# Fitting a nanobody to a rubrerythrin surface

A protein surface that mixes carboxylates, amides and hydrophobic side chains poses a chemical problem: a binder must cover the greasy patches while replacing the water it strips from the polar groups. Here that surface belongs to a rubrerythrin diiron-binding domain-containing protein from a Chloroflexota bacterium.

Target sequence: MSILLSGTDVIDLAVQLETQGEAFYRQAGQNTAAPEAAALFAELAEEEARHRETFQGLSSAIRVTEIDPTTWEEAAGYIEATINREFFGPDAPILEAAAAGNDLPTLFRRAIAFEQQTLLFFYTLRDLVQPANRHIIDRIIAEEKRHVFNLAARLDQL

Starting nanobody: EVQLVESGGGLVQPGGSLRLSCAASGRTSNIFKMGWFRQAPGQEREFVALIHVATGRTDYSDSAKGRFTISRDNAKNTVYLQMNSLKPEDTGVYFCAAITVVGRDFDYWGQGTQVTVSS

Predicted starting complex, target first:
């Protein structure tokens, strides 16, 4: 019996990922002396918090009984293989990276990696949500892409 | 690793109430769900309740619905099971469990706390 991957579990996972991102950015902002970097991290934390609240409002947006079973199994398998390794594996806890006192280029590279991996998850999520909700996911994807751009631009200036 | 420590078990009369606690420590940021299972002597562990860490969404077994409430204090990494209207058939060892991995099964278990409902 699998009790992990229902439609609501996938949305709850999105909520948890945004919660981890929010915590990472808040801690990074507190640990960063450079005022412009601290301000960027604070802004990103607030955006992650808004995404978390948005996903909380979508808790029933995926109805597995309305998805082709093969399509669902492939998406769930992909999420499990990707999310398990990238966020919950021994090398993955992004929050611990911020707590370790890493230098600023290391923090930006880890933030970019985190954002890129959540983008992969959100594209999968977009394909699973009911069509009426896709625009909400598309908006979050666009914002996450902007996060990567802004972080990469700052990393290039270091 | 995650460590789970249950408390709050005991002896209670039918119709009484009991509140179980499960404190999580270690690498708790990776916990996705926490829950309670119970086991009577000679029986398999059975699901009682679970809570999703990030959203607070809950699920209950049929025998727990309406009588038991699972909740979580995020600041303390502690999950509670409020058990009301207890019946002799609720007697057993109650285990706290956690899953940190999207997939198959709960990976971490506490040692259990005894609940006995009898006159």
């Amino acid at each position: 019996m699998s009790i992990l991957l229902s439609g609501t579990d996938v949305i709850d996972l999105a909520v948890q990922l945004e919660t981890q991102g929010e915590a990472f950015y808040r801690q990074a902002g507190q640990n960063t002396a450079a005022p412009e970097a601290a301000a960027l991290f604070a802004e990103l934390a607030e955006e992650e918090a808004r995404h978390r609240e948005t996903f909380q409002g979508l808790s029933s947006a995926i109805r597995v009984t309305e998805i082709d079973p093969t399509t669902w199994e492939e998406a769930a398998g992909y999420i499990e293989a990707t999310i398990n390794r990238e966020f919950f594996g021994p090398d993955a806890p992004i929050l611990e990276a911020a707590a370790a006192g890493n230098d600023l280029p290391t923090l930006f590279r880890r933030a970019i990696a985190f954002e890129q991996q959540t983008l992969l998850f959100f594209y999968t999520l977009r394909d699973l949500v009911q069509p009426a909700n896709r625009h909400i996911i598309d908006r979050i994807i666009a914002e996450e892409k902007r996060h990567v751009f802004n972080l990469a631009a700052r990393l290039d200036q270091l | 690793e995650v460590q789970l420590v249950e408390s709050g078990g005991g002896l209670v009369q039918p119709g009484g109430s009991l509140r179980l606690s499960c404190a999580a420590s270690g690498r708790t940021s990776n916990i996705f769900k926490m829950g309670w299972f119970r086991q009577a002597p000679g029986q398999e562990r059975e699901f009682v309740a679970l809570i999703h860490v990030a959203t607070g969404r809950t699920d209950y077994s049929d025998s727990a619905k309406g009588r038991f409430t699972i909740s979580r204090d995020n600041a303390k990494n502690t999950v509670y099971l409020q058990m009301n209207s207890l019946k002799p058939e609720d007697t057993g060892v109650y285990f706290c469990a956690a899953i940190t991995v999207v997939g198959r099964d709960f990976d971490y278990w506490g040692q259990g706390t005894q609940v006995t409902v009898s006159s």

All structures and binding outcomes here are predicted rather than measured. Numbering runs sequentially along each chain, not by an antibody scheme. Residues belong to the nanobody, whose binding loops are CDR1, CDR2 and CDR3, unless marked as the target's.

## Trial 1: Ala54Val

With Ala54Val, the nanobody is predicted to bind about as well as the starting design. Both side chains at this CDR2 position rest against target Val15 and Gln16, so two extra methyl groups apparently fit without adding much. Phe106 also loses its contact with target Ile3. The starting design remains the running best.

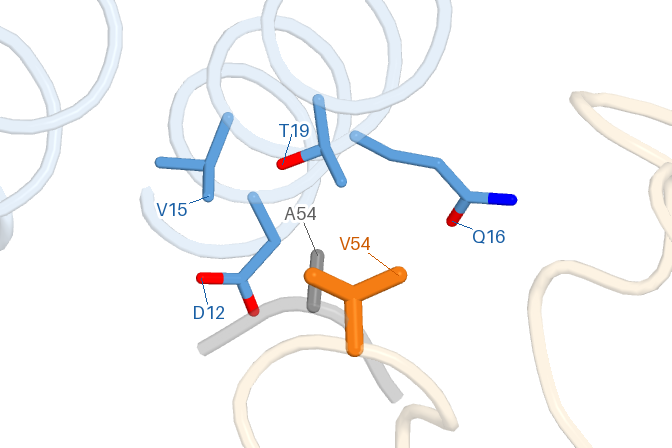
Ala54Val beside target Asp12, Val15, Gln16 and Thr19, with the old side chain gray, the new one orange and target residues blue. The close-ups each come from a single predicted structure, whose polar contacts are dashed; the text counts only contacts that most of the models share.

## Trial 2: Thr55Val/Val102Ser/Gly103Ser

The Thr55Val/Val102Ser/Gly103Ser variant seems, in prediction, to bind far less strongly than the running best. No reliable bound arrangement emerges. Valine lacks the hydroxyl of Thr55, a hydrogen-bond partner of target Asp12, while serine removes the CDR3 methyl groups that met target Leu5. Either loss could matter, as could replacing the flexible Gly103. None is kept.

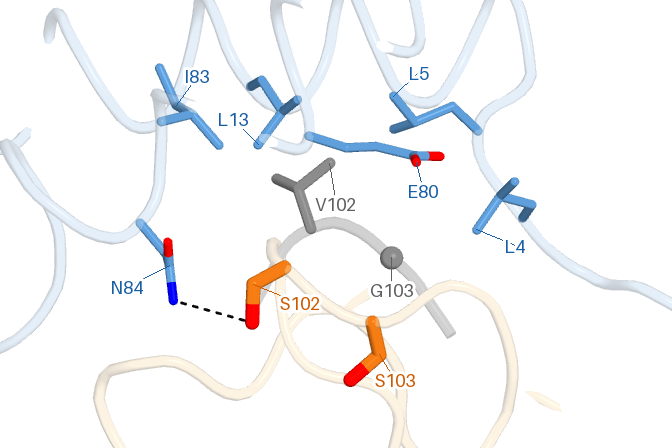
Val102Ser and Gly103Ser near target Leu5, Leu13, Glu80 and Asn84.

## Trial 3: Ser29Phe/Val101Tyr

Per the model, Ser29Phe/Val101Tyr probably enhances recognition of the target. In CDR1, Ser29 offered only a backbone hydrogen bond to target Gln20. Phe29 keeps it, adds another to target Gln16, and lies against target Gln20, Phe88, Leu95 and Glu96. In CDR3, position 101 trades target Asn84 for target Leu13, Gln16 and Phe88. The rings plausibly bury more hydrophobic surface, though their contributions cannot be separated. Both are carried forward.

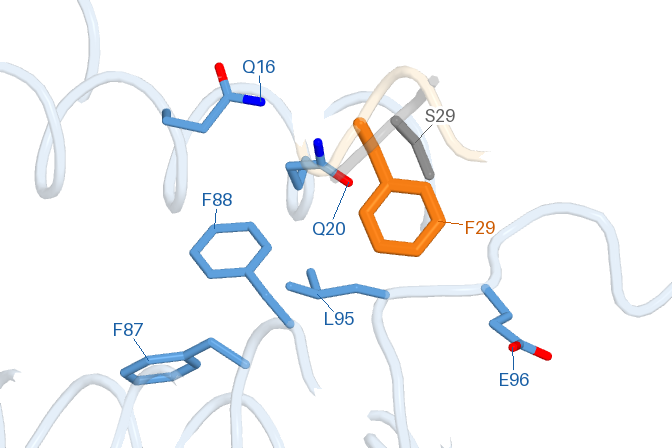
Ser29Phe among target Gln16, Gln20, Phe88, Leu95 and Glu96.

## Trial 4: Ala54Gly/Gly103Phe

Ala54Gly/Gly103Phe is expected to weaken binding greatly. Position 54 gives up packing against target Asp12, Val15 and Gln16 for a backbone hydrogen bond to target Gln56. Phe103 reaches target Leu4 and Glu80, and the nanobody shifts. The new contacts may come at the expense of the overall fit, and the pair is dropped.

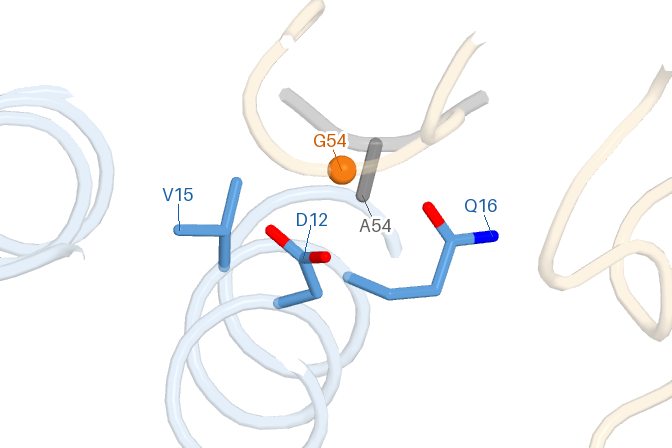
Ala54Gly beside target Asp12, Val15 and Gln16.

## Trial 5: Lys33Met/Ala54His/Arg104Ala

Carrying Lys33Met/Ala54His/Arg104Ala, the nanobody is predicted to bind much less readily. It cannot be placed on the target with confidence. Histidine may crowd the space alanine occupied, and Arg104 had hydrogen-bonded to the backbone of target Met1. Lys33 only grazed target Asp9, but losing two positive charges near an acidic surface could also hurt. The running best stands.

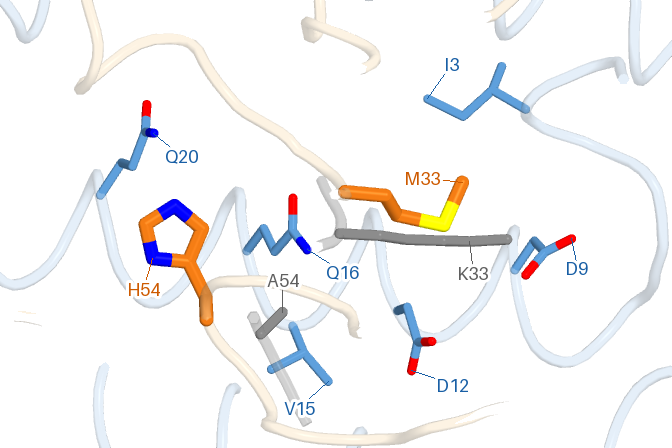
Ala54His and Lys33Met near target Asp9, Asp12, Val15 and Gln16.

## Trial 6: Asn30His/His52Phe/Ile99Pro

With Asn30His/His52Phe/Ile99Pro, predicted binding is tighter. Asn30 had engaged target Phe88; as the nanobody repositions, His30 hydrogen-bonds to target Gln20 and the backbone of target Phe87. Phe52 covers target Asp9 as well as Asp12, while Pro99 abandons isoleucine's contact with target Ile3. Broader CDR2 packing, new polar contacts or a stiffer CDR3 could each contribute. All three mutations join the running best.

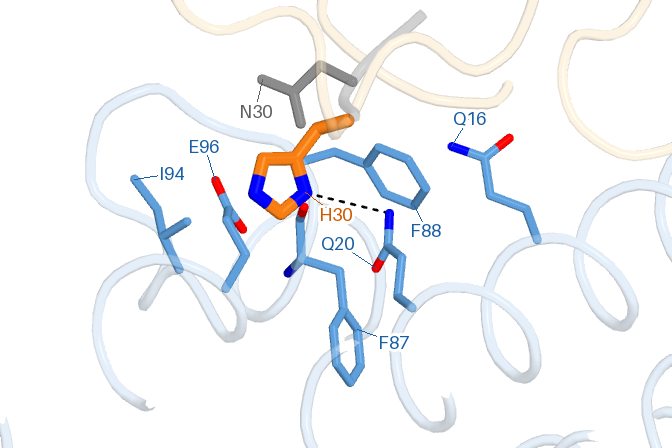
Asn30His near target Gln16, Gln20, Phe87 and Phe88.

## Trial 7: Gly103Phe/Arg104Gln/Asp105Glu

The modelled Gly103Phe/Arg104Gln/Asp105Glu variant appears to bind less strongly than the running best. Phe103 gains contacts with target Leu5, Ile79 and Glu80, but neutral Gln104 cannot keep arginine's salt bridge to target Glu80. Glu105 also loses aspartate's hydrogen bond to the backbone of target Ser2. These polar losses may outweigh the added packing, and the set is discarded.

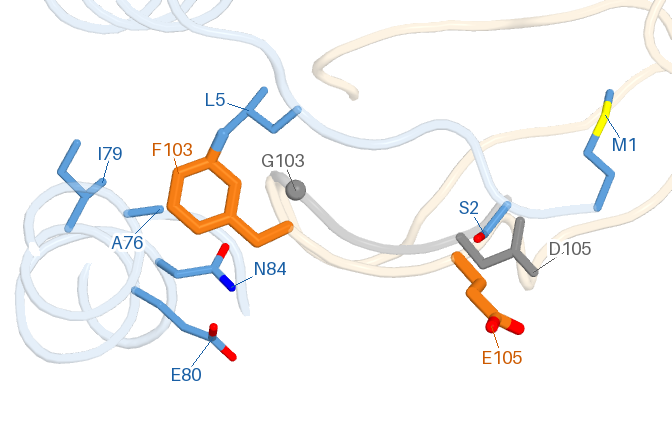
Gly103Phe and Asp105Glu with target Met1, Ser2, Leu5, Ile79 and Glu80.

## Trial 8: Phe106Leu

According to the model, Phe106Leu probably impairs recognition severely. The CDR3 ring touched target Ile3, whereas leucine finds no lasting partner. That contact disappeared harmlessly in trial 1, so it hardly explains the result. Because contacts also change in CDR1 and CDR2, the ring may help support the loops. Phe106 stays.

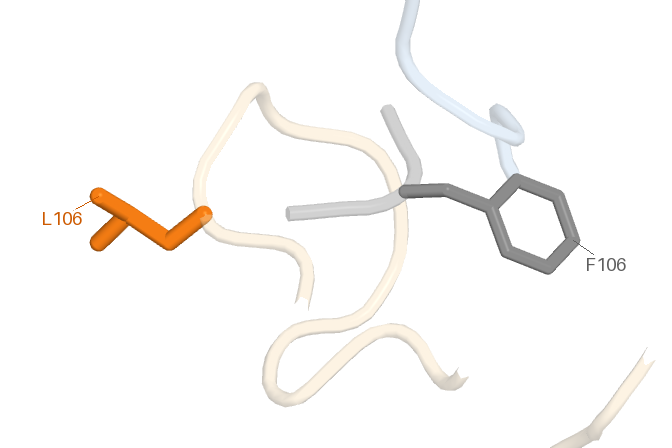
Phe106Leu, with the old binder overlaid on the new pose and no target residue near enough to draw.

## Trial 9: Ile31Thr

Ile31Thr is expected to improve binding. Both residues make the same backbone hydrogen bond to target Gln16, so direct contacts do not explain the gain. The smaller, more polar threonine may let CDR1 settle differently: His30 now leans on target Gln20 and Leu95, and Phe32 reaches target Leu5, although Phe29 and His30 lose other contacts. Thr31 is carried forward.

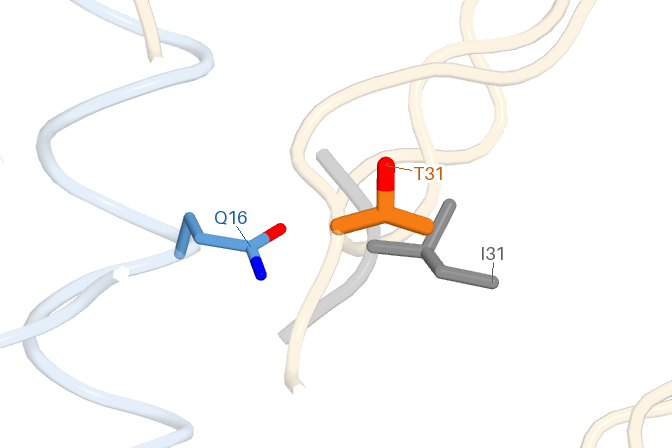
Ile31Thr beside target Gln16.

## Trial 10: Thr100Leu/Gly103Arg

Bearing Thr100Leu/Gly103Arg, the nanobody is computed to bind far less readily. Leu100, like threonine, only skims the target loop from Phe88 to Pro90, and Arg103 forms no salt bridge with nearby target Glu80. The contacts leave so large a loss unexplained, though strain within CDR3 is possible. Neither mutation is kept.

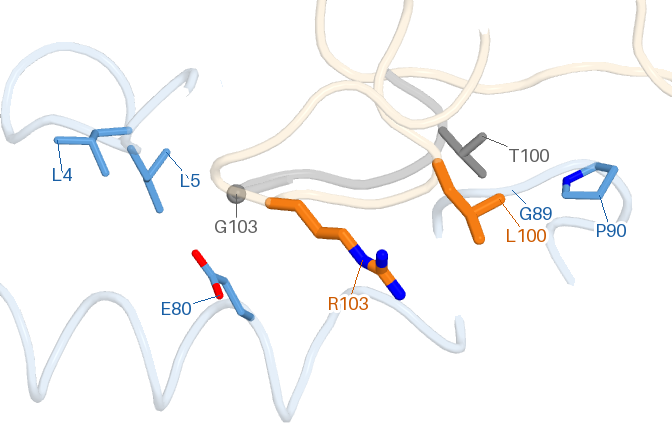
Gly103Arg and Thr100Leu near target Leu5, Glu80, Gly89 and Pro90.

## Trial 11: Thr31Asn/Gly103Val

With Thr31Asn/Gly103Val, predicted binding is much looser. Asn31 preserves the backbone bond to target Gln16. Val103 adds a main-chain hydrogen bond with target Leu5 and meets target Ala76, Ile79 and Glu80. However, the nanobody moves, His30 loses its packing, and Arg57 approaches target Arg63. Repulsion between these positive charges may help offset the local gains. The running best is unchanged.

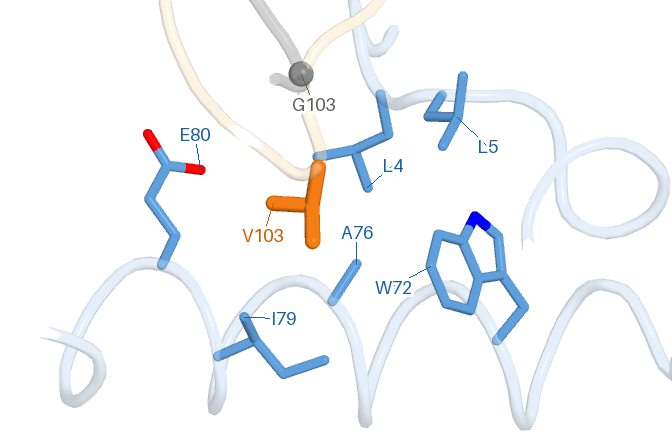
Gly103Val among target Leu5, Ala76, Ile79 and Glu80.

## Trial 12: Phe32Gln/Asp105Leu

The Phe32Gln/Asp105Leu variant seems, by prediction, to bind far less strongly than the running best. No dependable complex is found. Phe32 had spanned target Leu5, Asp9, Asp12, Leu13 and Gln16, while Asp105 merely brushed target Leu4. Swapping the broad ring for a flexible amide is the likelier cause, although it is not tested alone. Both mutations are dropped.

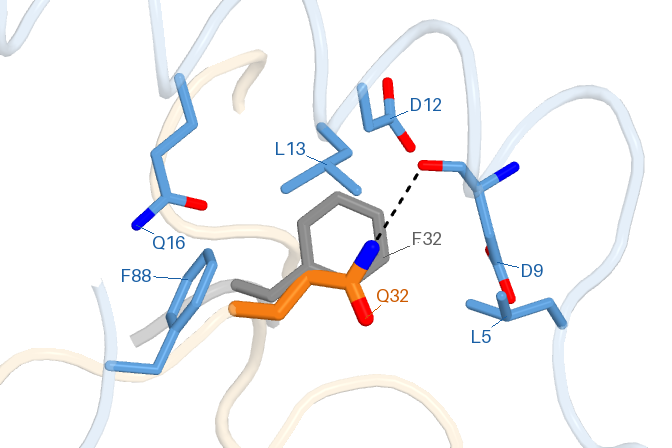
Phe32Gln amid target Leu5, Asp9, Asp12, Leu13 and Gln16.

## Trial 13: His30Ser/Tyr101Val/Arg104Ser

Per the model, His30Ser/Tyr101Val/Arg104Ser probably impairs recognition. Ser30 exchanges histidine's packing for hydrogen bonds to target Gln20 and the backbone of target Phe87 and Gly89. Val101 keeps target Asn84 but loses target Phe88 and Gly89, and position 104 remains peripheral. The new hydrogen bonds may not repay the loss of two rings. The set is not retained.

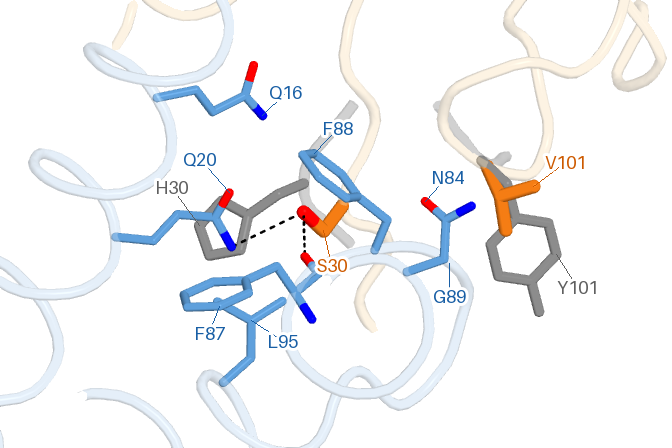
His30Ser and Tyr101Val near target Gln20, Asn84, Phe87, Phe88 and Gly89.

## Trial 14: Arg57Ala

Arg57Ala is expected to weaken binding sharply. In CDR2, arginine's positive guanidinium group forms salt bridges with target Asp9 and Asp12, about one helical turn apart. Alanine has neither the reach nor the charge, and no convincing bound position remains. This single mutation suggests that the charge pairing anchors the interface. Arg57 stays.

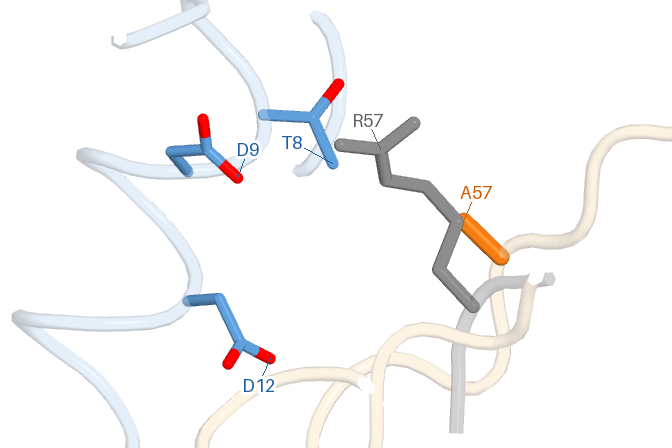
Arg57Ala beside target Thr8, Asp9 and Asp12.

## Trial 15: Tyr101Val

Given Tyr101Val alone, the nanobody is predicted to bind much less readily. Valine again touches target Asn84 but misses target Phe88 and Gly89, suggesting that tyrosine's reach matters. The milder loss in trial 13 hints that one or both serines there partly compensate. Tyr101 is retained.

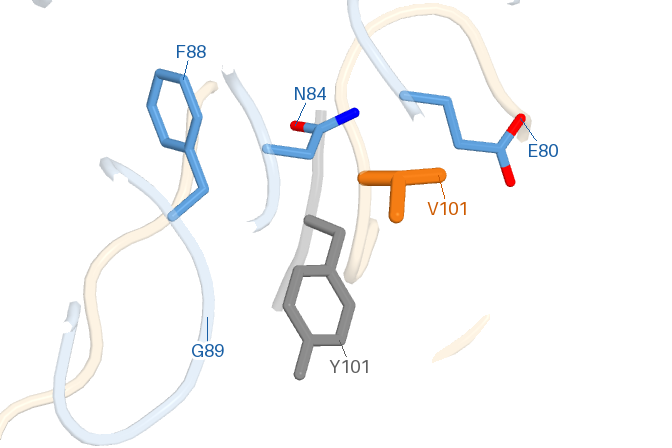
Tyr101Val near target Glu80, Asn84, Phe88 and Gly89.

## Trial 16: Phe29Ser/His30Ile

With Phe29Ser/His30Ile, computed binding is far looser. Phe29 had come to lie on target Gly89 and Pro90, whereas serine scarcely reaches the target. Ile30 meets target Phe88 instead of target Gln20 and Leu95. Reduced coverage by CDR1 is a plausible cause, despite a new salt bridge from Arg27 to target Glu96. The pair is discarded.

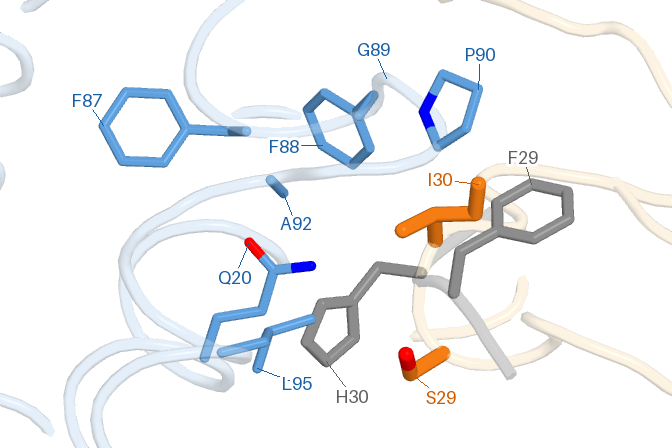
His30Ile and Phe29Ser near target Gln20, Phe88, Gly89, Pro90 and Leu95.

## Trial 17: His30Ser/Gly103Ser

The modelled His30Ser/Gly103Ser variant appears to bind less strongly than the running best. Ser30 makes the hydrogen bonds seen in trial 13 but leaves target Leu95, and Ser103 contacts target Glu80 more closely than glycine did. Lost histidine packing or reduced backbone freedom could be responsible. Neither mutation is kept.

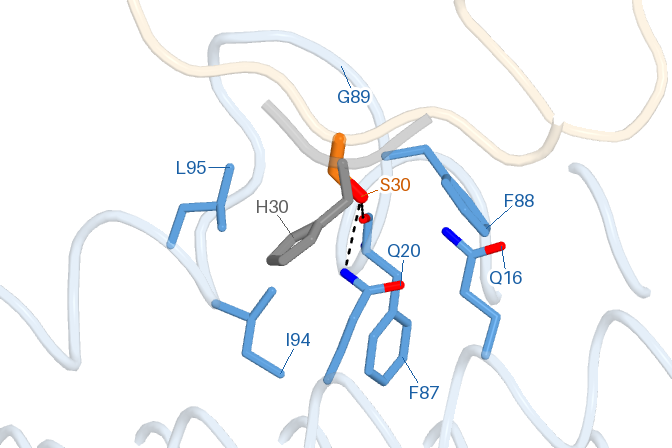
His30Ser near target Gln20, Phe87, Phe88, Gly89 and Leu95.

## Ser29Phe/Asn30His/Ile31Thr/His52Phe/Ile99Pro/Val101Tyr

The best design overall comes from trial 9 and includes the mutations of trials 3 and 6. It is predicted to bind far better than the starting nanobody, with a confidently modelled interface.

Final sequence: EVQLVESGGGLVQPGGSLRLSCAASGRTFHTFKMGWFRQAPGQEREFVALIFVATGRTDYSDSAKGRFTISRDNAKNTVYLQMNSLKPEDTGVYFCAAPTYVGRDFDYWGQGTQVTVSS

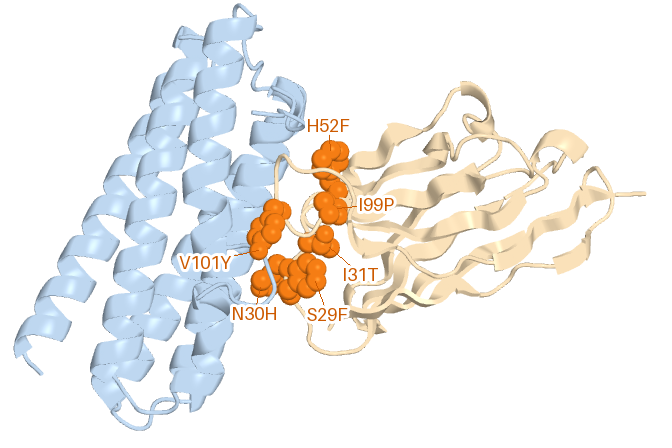
The final complex, with the target pale blue, the nanobody pale orange and side chains that differ from the start as orange spheres.

Against the target helix bearing Asp9 and Asp12, the predictions favor positive Arg57, hydrogen-bonding Thr55 and aromatic packing from Phe32 and Phe52, with a compact alanine or valine at position 54. Around the target's Phe88 loop, they favor rings at nanobody positions 29, 30 and 101, alongside hydrophobic Val102. Single mutations support Arg57, Tyr101, Thr31 and Phe106, the last two apparently acting indirectly. Most other preferences rest on contacts and combined mutations.

The predictions disfavor removing the charge at position 57 or trimming the aromatic side chains. They also counsel keeping Gly103, since every variant replacing it fares worse, although none changes it alone. On this surface, extra hydrogen bonds or packing often fail to improve predicted binding when existing contacts are lost in exchange.